The target was the Holliday junction branch migration complex subunit RuvA.

Target sequence: MIAYLKGDILHKDENTCIVLVNDIGYSVRMTKLSIATLSKQAELYIYSNIKEDAFELYGFESQDDKVFFEKLISVNKVGPKTALNILELGTKKIKLAISSDDVNFLKSASGLGKKGAERVILELKGKLPVIDEIPNTVPEDVFDALASLGYKRKHIETVLAHKSEHEDSVESIVKFFLQNV

Starting binder sequence: SSPAERERERREAQRLVRLYFFMLRQLLRMRDVRHAAIVVEILRDKVPKAGLEEEYYRLVARYRRVVAQQ

Here is the predicted structure of the unmutated complex.
Amino acid sequence: MIAYLKGDILHKDENTCIVLVNDIGYSVRMTKLSIATLSKQAELYIYSNIKEDAFELYGFESQDDKVFFEKLISVNKVGPKTALNILELGTKKIKLAISSDDVNFLKSASGLGKKGAERVILELKGKLPVIDEIPNTVPEDVFDALASLGYKRKHIETVLAHKSEHEDSVESIVKFFLQNV
Amino acid sequence: SSPAERERERREAQRLVRLYFFMLRQLLRMRDVRHAAIVVEILRDKVPKAGLEEEYYRLVARYRRVVAQQ
Repeated sequence: MIAYLKGDILHKDENTCIVLVNDIGYSVRMTKLSIATLSKQAELYIYSNIKEDAFELYGFESQDDKVFFEKLISVNKVGPKTALNILELGTKKIKLAISSDDVNFLKSASGLGKKGAERVILELKGKLPVIDEIPNTVPEDVFDALASLGYKRKHIETVLAHKSEHEDSVESIVKFFLQNV
Repeated sequence: SSPAERERERREAQRLVRLYFFMLRQLLRMRDVRHAAIVVEILRDKVPKAGLEEEYYRLVARYRRVVAQQ
């Protein structure tokens, strides 16, 4: 079982990449967003899907993302491909949809029907942290500085809610906001 | 106020000014002169308390060059 890979990214497709580790290229399935943001070298947490006639690798940039993927697979009749399709909707949006019983949002994932969405909600609701509108702690000084440019606090919060939970320095928060308004 | 309180206030003022410096640099890279002008004016009042006038004047010079190129 392969659980972790660190190496150079040789090649990227829409939903796969090849990670070179000690002269061996590993084909790894990932979300499209993760593929699009990969650096030239990556550390990936791996879920190995071992079948009688296949050996598939699913890659995540954080252990938390891998754990959430594994929780999705633990739901009856949700397989790795369907779980990856669910993750394409956005981890924060999925967690909010689960907590709010939003079946229609979840069933928009390819391979997940109404019954599958209901099972995901039933089995995972209350077992995930509730997502606030604001991701993590944003220092009040950052809000004040951005507000001084004329942006309303609610607008600042809405834009910053789309920022990934990686790189949460003051500088990265300000740069992300200015690039996405 | 005590010497320790004045030093704490100075460090806080410097941290705030450096945040605005970073923001101004990003705006200038984006050539966003409207928002850069706002930050230049805000910094005028804050920079003396932080003692960072040399860096401010360099950024104002850069801002003026960006404006001239518009």

All structures and binding effects described here were computed rather than measured.

## Variant 1: Gln26 and Leu27

The edits p.Gln26Ile and p.Leu27Phe changed neighbours on the binder's first helix that both lay against target Leu178. Predicted binding was greatly diminished relative to the starting design. No reliable bound arrangement emerged, so contacts could not explain the loss, although a branched residue beside a bulky ring may have fitted Leu178 poorly.

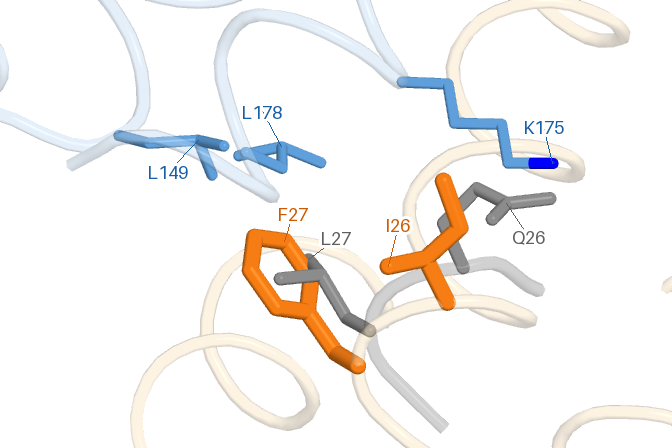
Binder edits p.Gln26Ile and p.Leu27Phe near target Leu149, Lys175 and Leu178, with old side chains gray, new ones orange and target residues blue. In every panel, a dashed line is a polar contact in that particular model; the description keeps to bonds found in a majority of the models.

## Variant 2: Tyr20 and Val33

In the binder, p.Tyr20Phe removed the hydroxyl from a ring touching target Ala145, while p.Val33Thr altered a second-helix residue without lasting target contact. The variant was predicted to be far less able to bind than the starting design. Its placement was uncertain, leaving open which of these small chemical changes mattered.

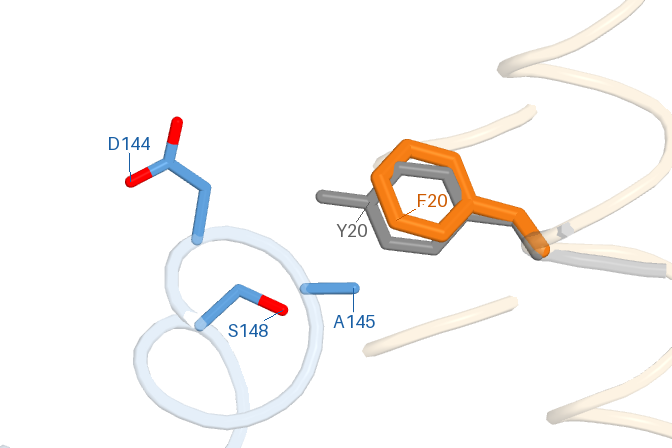
Binder edit p.Tyr20Phe, overlaid on the earlier pose, with target Asp144, Ala145 and Ser148.

## Variant 3: Tyr20 and His35

Here p.Tyr20Trp enlarged the binder ring beside target Ala145, and p.His35Arg replaced a second-helix residue resting on target Leu149 and Tyr151. The computed effect on binding was strongly negative. The complex could not be modelled with confidence; either larger side chain might have been hard to accommodate.

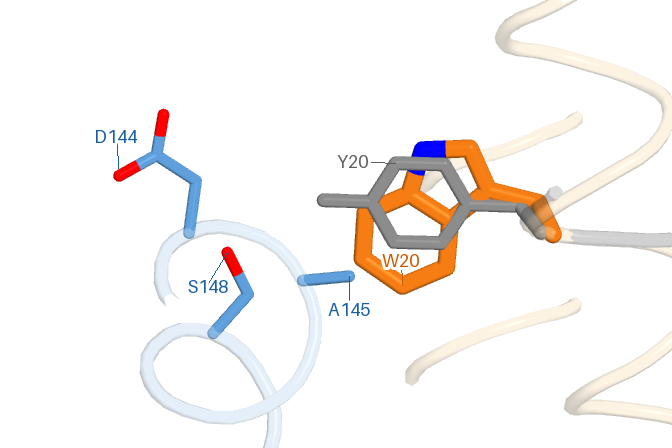
Binder edit p.Tyr20Trp with target Asp144, Ala145 and Ser148.

## Variant 4: Leu27 and Ile38

The edit p.Leu27Ala shortened a binder side chain touching target Leu178, and p.Ile38Phe enlarged one touching target Leu149. Modelled binding fell sharply. No dependable pose was found, but lost hydrophobic contact at one leucine and crowding at the other were both plausible causes.

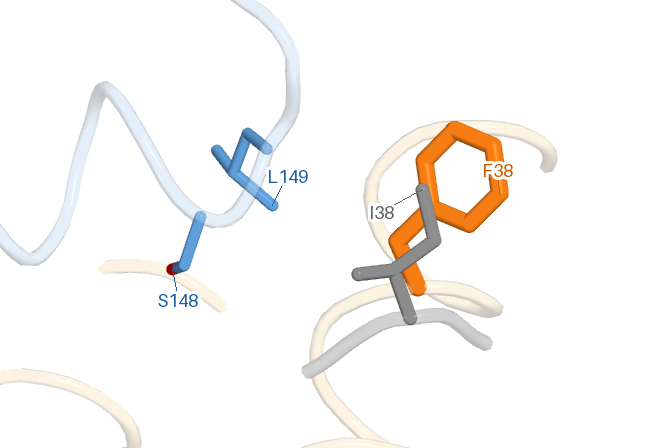
Binder edit p.Ile38Phe with target Ser148 and Leu149.

## Variant 5: Met30 and His35

This variant combined p.Met30Ile, at a binder contact with target Leu178, and p.His35Glu, at the contact with target Leu149 and Tyr151. It was expected to leave the binder much less able to bind. Its bound position was unresolved. A charge beside the target's leucine could have been costly, as could the more rigid, branched isoleucine.

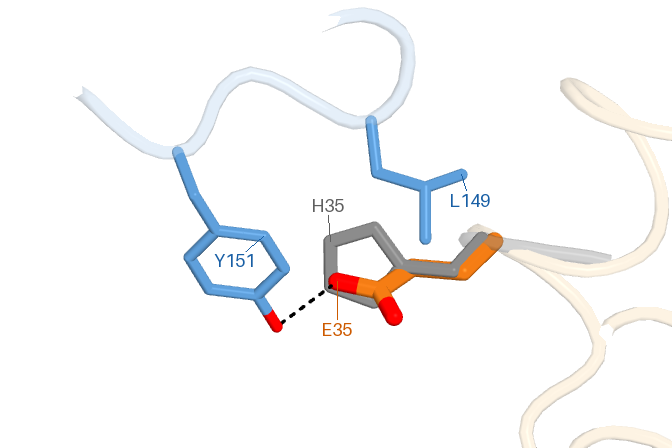
Binder edit p.His35Glu with target Leu149 and Tyr151.

## Variant 6: Arg15 and Ile42

The edit p.Arg15Ile replaced the first-helix residue that formed a salt bridge with target Asp141, and p.Ile42Arg replaced a second-helix residue that only grazed target Ser148. The predicted effect was heavily negative, and the starting design remained the best design so far. There was no trustworthy complex to inspect, but isoleucine cannot form a salt bridge, and that loss may have contributed.

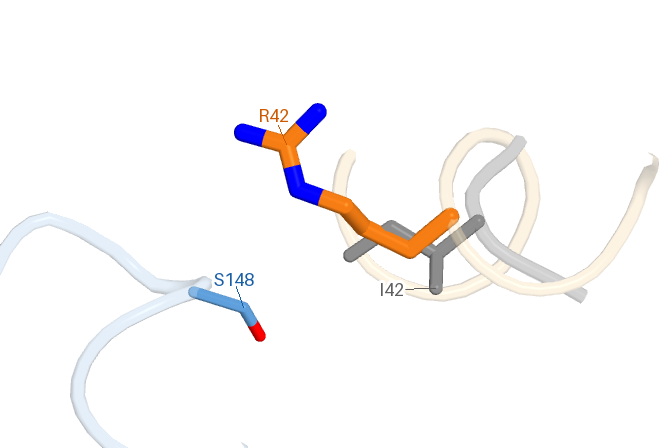
Binder edit p.Ile42Arg with target Ser148.

## Variant 7: Gln26 and Arg31

The edit p.Gln26Glu turned the binder amide beside target Leu178 into a carboxylate, while p.Arg31Gly changed a loop residue that made no persistent target contact. Predicted binding was enhanced, and both edits were carried forward in the best design so far.

Binder Glu26 lay against target Lys175, where a negative charge would plausibly be welcome, though no salt bridge was seen. Binder Gly31 still had no regular contact with the target, but glycine may have eased the turn between the helices. Neither edit was tested alone.

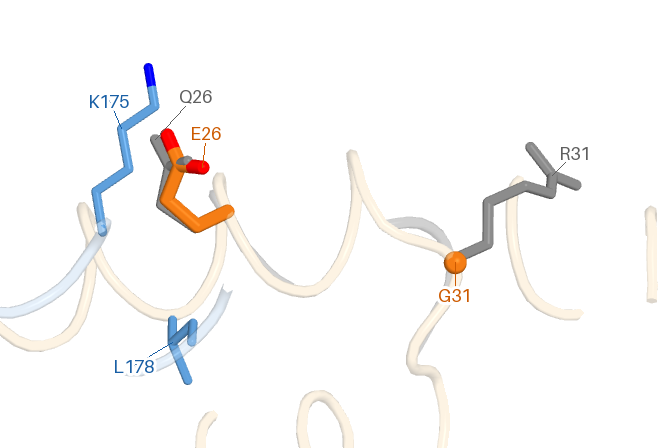
Binder edits p.Gln26Glu and p.Arg31Gly with target Lys175 and Leu178.

## Variant 8: Leu19 and Phe22

The edits p.Leu19Met and p.Phe22Arg both fell on the first helix, where binder Leu19 had touched target Asp141 and Ala145, and binder Phe22 had touched target Glu171, Val174 and Lys175. The variant was predicted to be less able to bind than the best design so far and was dropped.

The binder shifted. Its Met19 added target Val170, while its Arg22 met target Val170 and formed a salt bridge with Glu171 but left Val174 and Lys175. Binder His35 gained a hydrogen bond to target Tyr151, whereas binder Leu27 lost target Leu178. The new interactions apparently did not repay the lost hydrophobic packing.

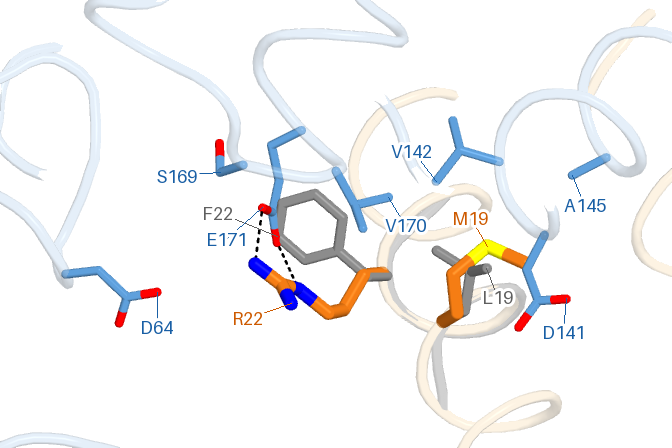
Binder edits p.Leu19Met and p.Phe22Arg, with the old binder overlaid on the new pose, near target Asp141, Ala145, Val170 and Glu171.

## Variant 9: Phe22 and Met30

The edit p.Phe22Leu replaced the binder ring lying across target Glu171, Val174 and Lys175, and p.Met30Leu changed a contact with target Leu178. The computed effect on binding was positive, and both edits joined the best design so far.

Binder Leu22 sat against target Val170, Glu171 and Val174, and binder Leu30 reached target Gln179 as well as Leu178. Unedited binder residues also gained: Leu19 met target Val142, Met23 met target Leu146, and Tyr20 formed a hydrogen bond with target Ser148. Together, the leucines may have let the first helix settle more closely against the target.

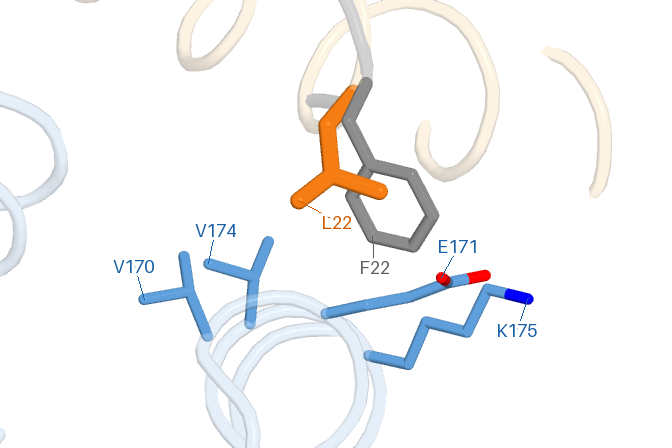
Binder edit p.Phe22Leu with target Val170, Glu171, Val174 and Lys175.

## Variant 10: Tyr20 and Leu22

Here p.Tyr20Phe changed the binder residue that touched target Ala145 and hydrogen-bonded to Ser148, while p.Leu22Phe restored a ring where leucine met target Val170, Glu171 and Val174. Modelled binding was diminished, and neither edit was kept.

Binder Phe20 touched target Ala145 and Ser148 without the hydrogen bond, and binder Phe22 exchanged target Val170 for Lys175. Binder Leu19 gained target Val170 but lost Asp141 and Val142, and binder Met23 lost target Leu146. The missing hydroxyl, the bulkier ring or both probably undid the closer fit of variant 9.

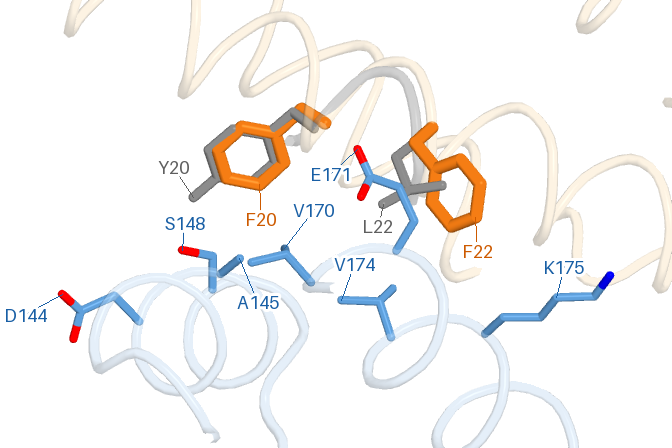
Binder edits p.Tyr20Phe and p.Leu22Phe with target Ala145, Ser148, Val170, Glu171, Val174 and Lys175.

## Variant 11: Leu27 and Leu30

The edits p.Leu27Glu and p.Leu30Phe replaced binder leucines that rested on target Leu178, the latter also on Gln179. The variant was expected to be far less able to bind.

Binder Glu27 only brushed target Leu149 and Leu178, and binder Phe30 retained target Gln179 alone. The hydrogen bond that binder Glu26 made to target Gln179 in the best design so far also disappeared. Stripping hydrophobic cover from target Leu178 was a likely cause.

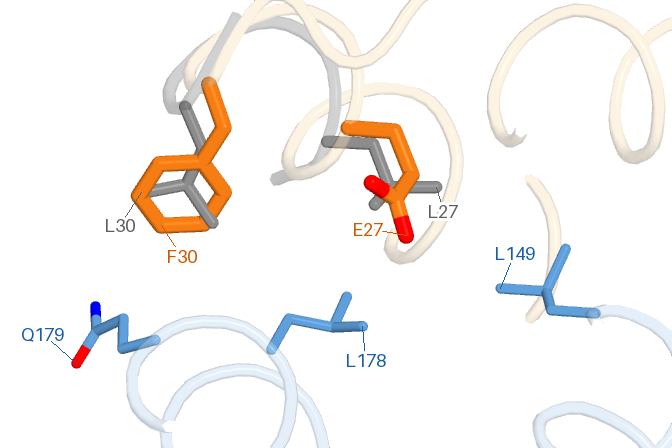
Binder edits p.Leu27Glu and p.Leu30Phe with target Leu149, Leu178 and Gln179.

## Variant 12: Leu19 and Leu22

The edit p.Leu19Gly removed the binder side chain touching target Asp141, Val142 and Ala145, and p.Leu22Phe enlarged the one touching target Val170, Glu171 and Val174. The predicted effect was severely negative. No convincing pose emerged. Since variant 10 had kept a pose with binder Phe22, suspicion fell on glycine, which both removes packing and tends to destabilize helices.

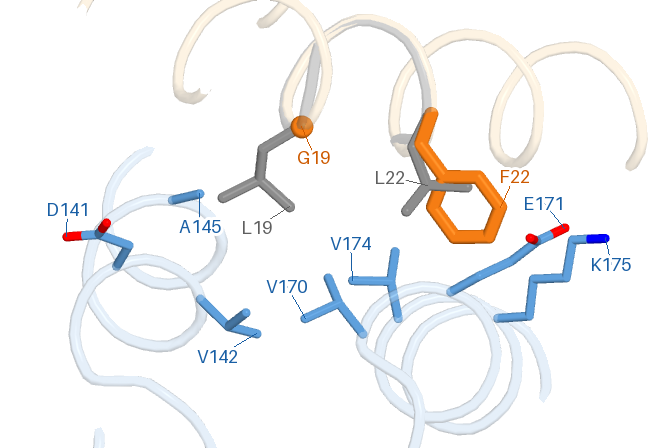
Binder edits p.Leu19Gly and p.Leu22Phe, overlaid on the earlier pose, with target Asp141, Val142, Ala145, Val170, Glu171 and Val174.

## Variant 13: Leu22 and His35

In the binder, p.Leu22Asn put an amide at the contact with target Val170, Glu171 and Val174, and p.His35Lys put a charge at the contact with target Leu149. Computed binding was greatly reduced. The binder could not be placed reliably, though both polar replacements seemed poor partners for these largely nonpolar surfaces.

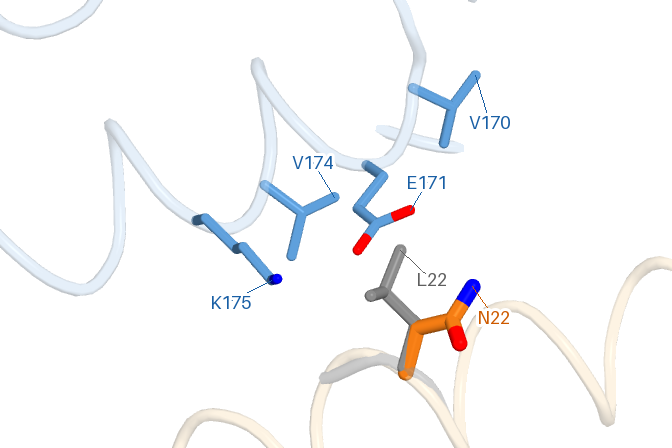
Binder edit p.Leu22Asn, overlaid on the earlier pose, with target Val170, Glu171, Val174 and Lys175.

## Variant 14: Leu19 and Glu26

This variant paired p.Leu19Tyr with p.Glu26Asn. Binder Leu19 had touched target Asp141, Val142 and Ala145, while binder Glu26 had lain along target Lys175 and Leu178 and hydrogen-bonded to Gln179. The edits were predicted to leave the binder far less able to bind. The bound geometry was uncertain; tyrosine may have been too large, and asparagine lacked glutamate's reach and charge.

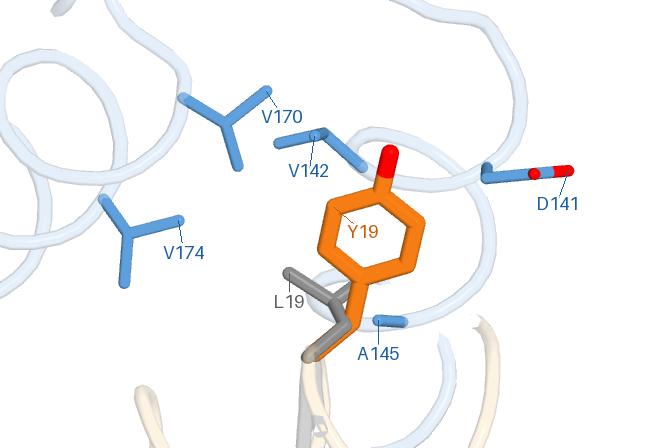
Binder edit p.Leu19Tyr, overlaid on the earlier pose, with target Asp141, Val142, Ala145, Val170 and Val174.

## Variant 15: Leu19 and Leu22

The edit p.Leu19Ile changed the binder's contact with target Asp141, Val142 and Ala145, and p.Leu22Met changed its contact with target Val170, Glu171 and Val174. The modelled effect on binding was roughly neutral, and the best design so far stayed unchanged.

Binder Ile19 kept only target Asp141, binder Met22 lost target Val174, and binder Leu30 lost target Gln179. However, binder Met23 picked up target Val174 and Leu178, suggesting that redistributed hydrophobic packing made up the difference.

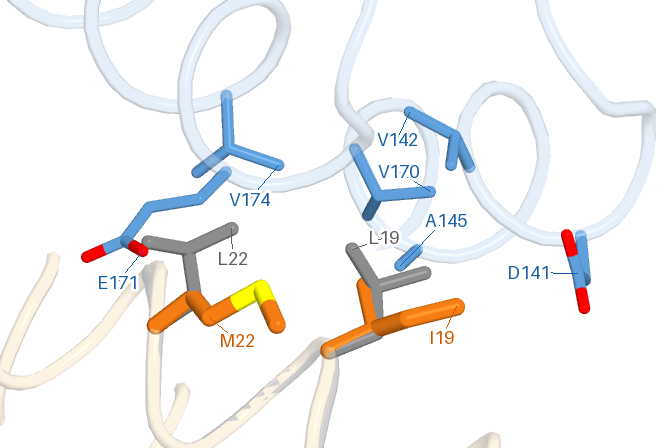
Binder edits p.Leu19Ile and p.Leu22Met, with the old binder overlaid on the new pose, near target Asp141, Val142, Ala145, Val170, Glu171 and Val174.

## Variant 16: Leu19 and Val39

The edit p.Leu19Arg introduced a charge where the binder met target Asp141, Val142 and Ala145, and p.Val39Thr introduced a hydroxyl where its second helix met target Leu149. Predicted binding dropped steeply, and neither edit was retained. No well-defined complex resulted. Any attraction between arginine and target Asp141 may have been outweighed by placing polar groups against nonpolar side chains.

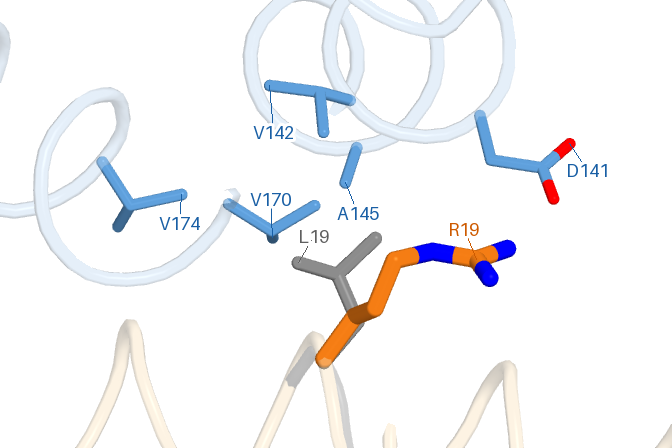
Binder edit p.Leu19Arg, overlaid on the earlier pose, with target Asp141, Val142, Ala145, Val170 and Val174.

## The resulting design

The overall best was variant 9, carrying p.Phe22Leu, p.Gln26Glu, p.Met30Leu and p.Arg31Gly. Its predicted binding was far better than that of the starting design, and its interface was modelled with confidence.

Final binder sequence: SSPAERERERREAQRLVRLYFLMLRELLRLGDVRHAAIVVEILRDKVPKAGLEEEYYRLVARYRRVVAQQ

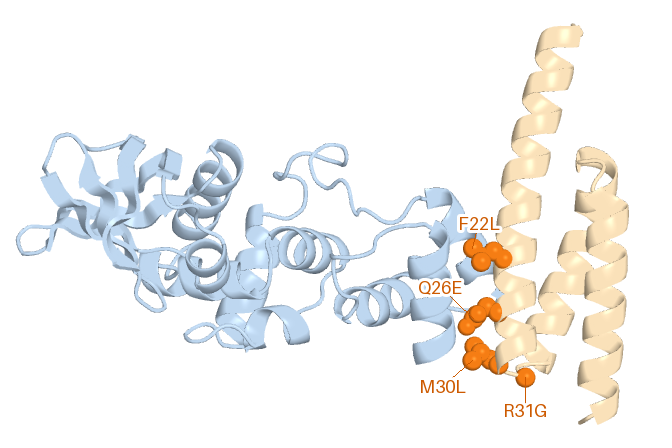
The whole final complex, with the target pale blue, the binder pale orange and side chains that differ from the start as orange spheres.

## What the predictions favored

The predictions favored a binder helix presenting medium-sized hydrophobic side chains to a mostly helical patch of RuvA. Binder Leu19 covered target Val142 and Ala145, binder Leu22 covered target Val170 and Val174, and binder Leu27 and Leu30 shared target Leu178. Binder Met23, which was never edited, spanned target Ala145, Leu146 and Leu149. Isoleucine at binder position 19 and methionine at 22 were tolerated together. From the second helix, binder His35, Ile38 and Val39 gathered around target Leu149.

The favored polar residues had specific partners: binder Arg15 with target Asp141, binder Tyr20 with target Ser148, and binder Glu26 with target Lys175 and Gln179. The glutamate arrived together with glycine at binder loop position 31.

Because edits always came in pairs, preferences at single positions remained inferences. Within that limit, the predictions argued against glycine, tyrosine or arginine at binder position 19, aromatic rings at 22, 27, 30 or 38, and replacing Arg15, Tyr20 or His35. They also disfavored trading the binder's hydrophobic contacts for polar or charged ones, even when a new salt bridge formed.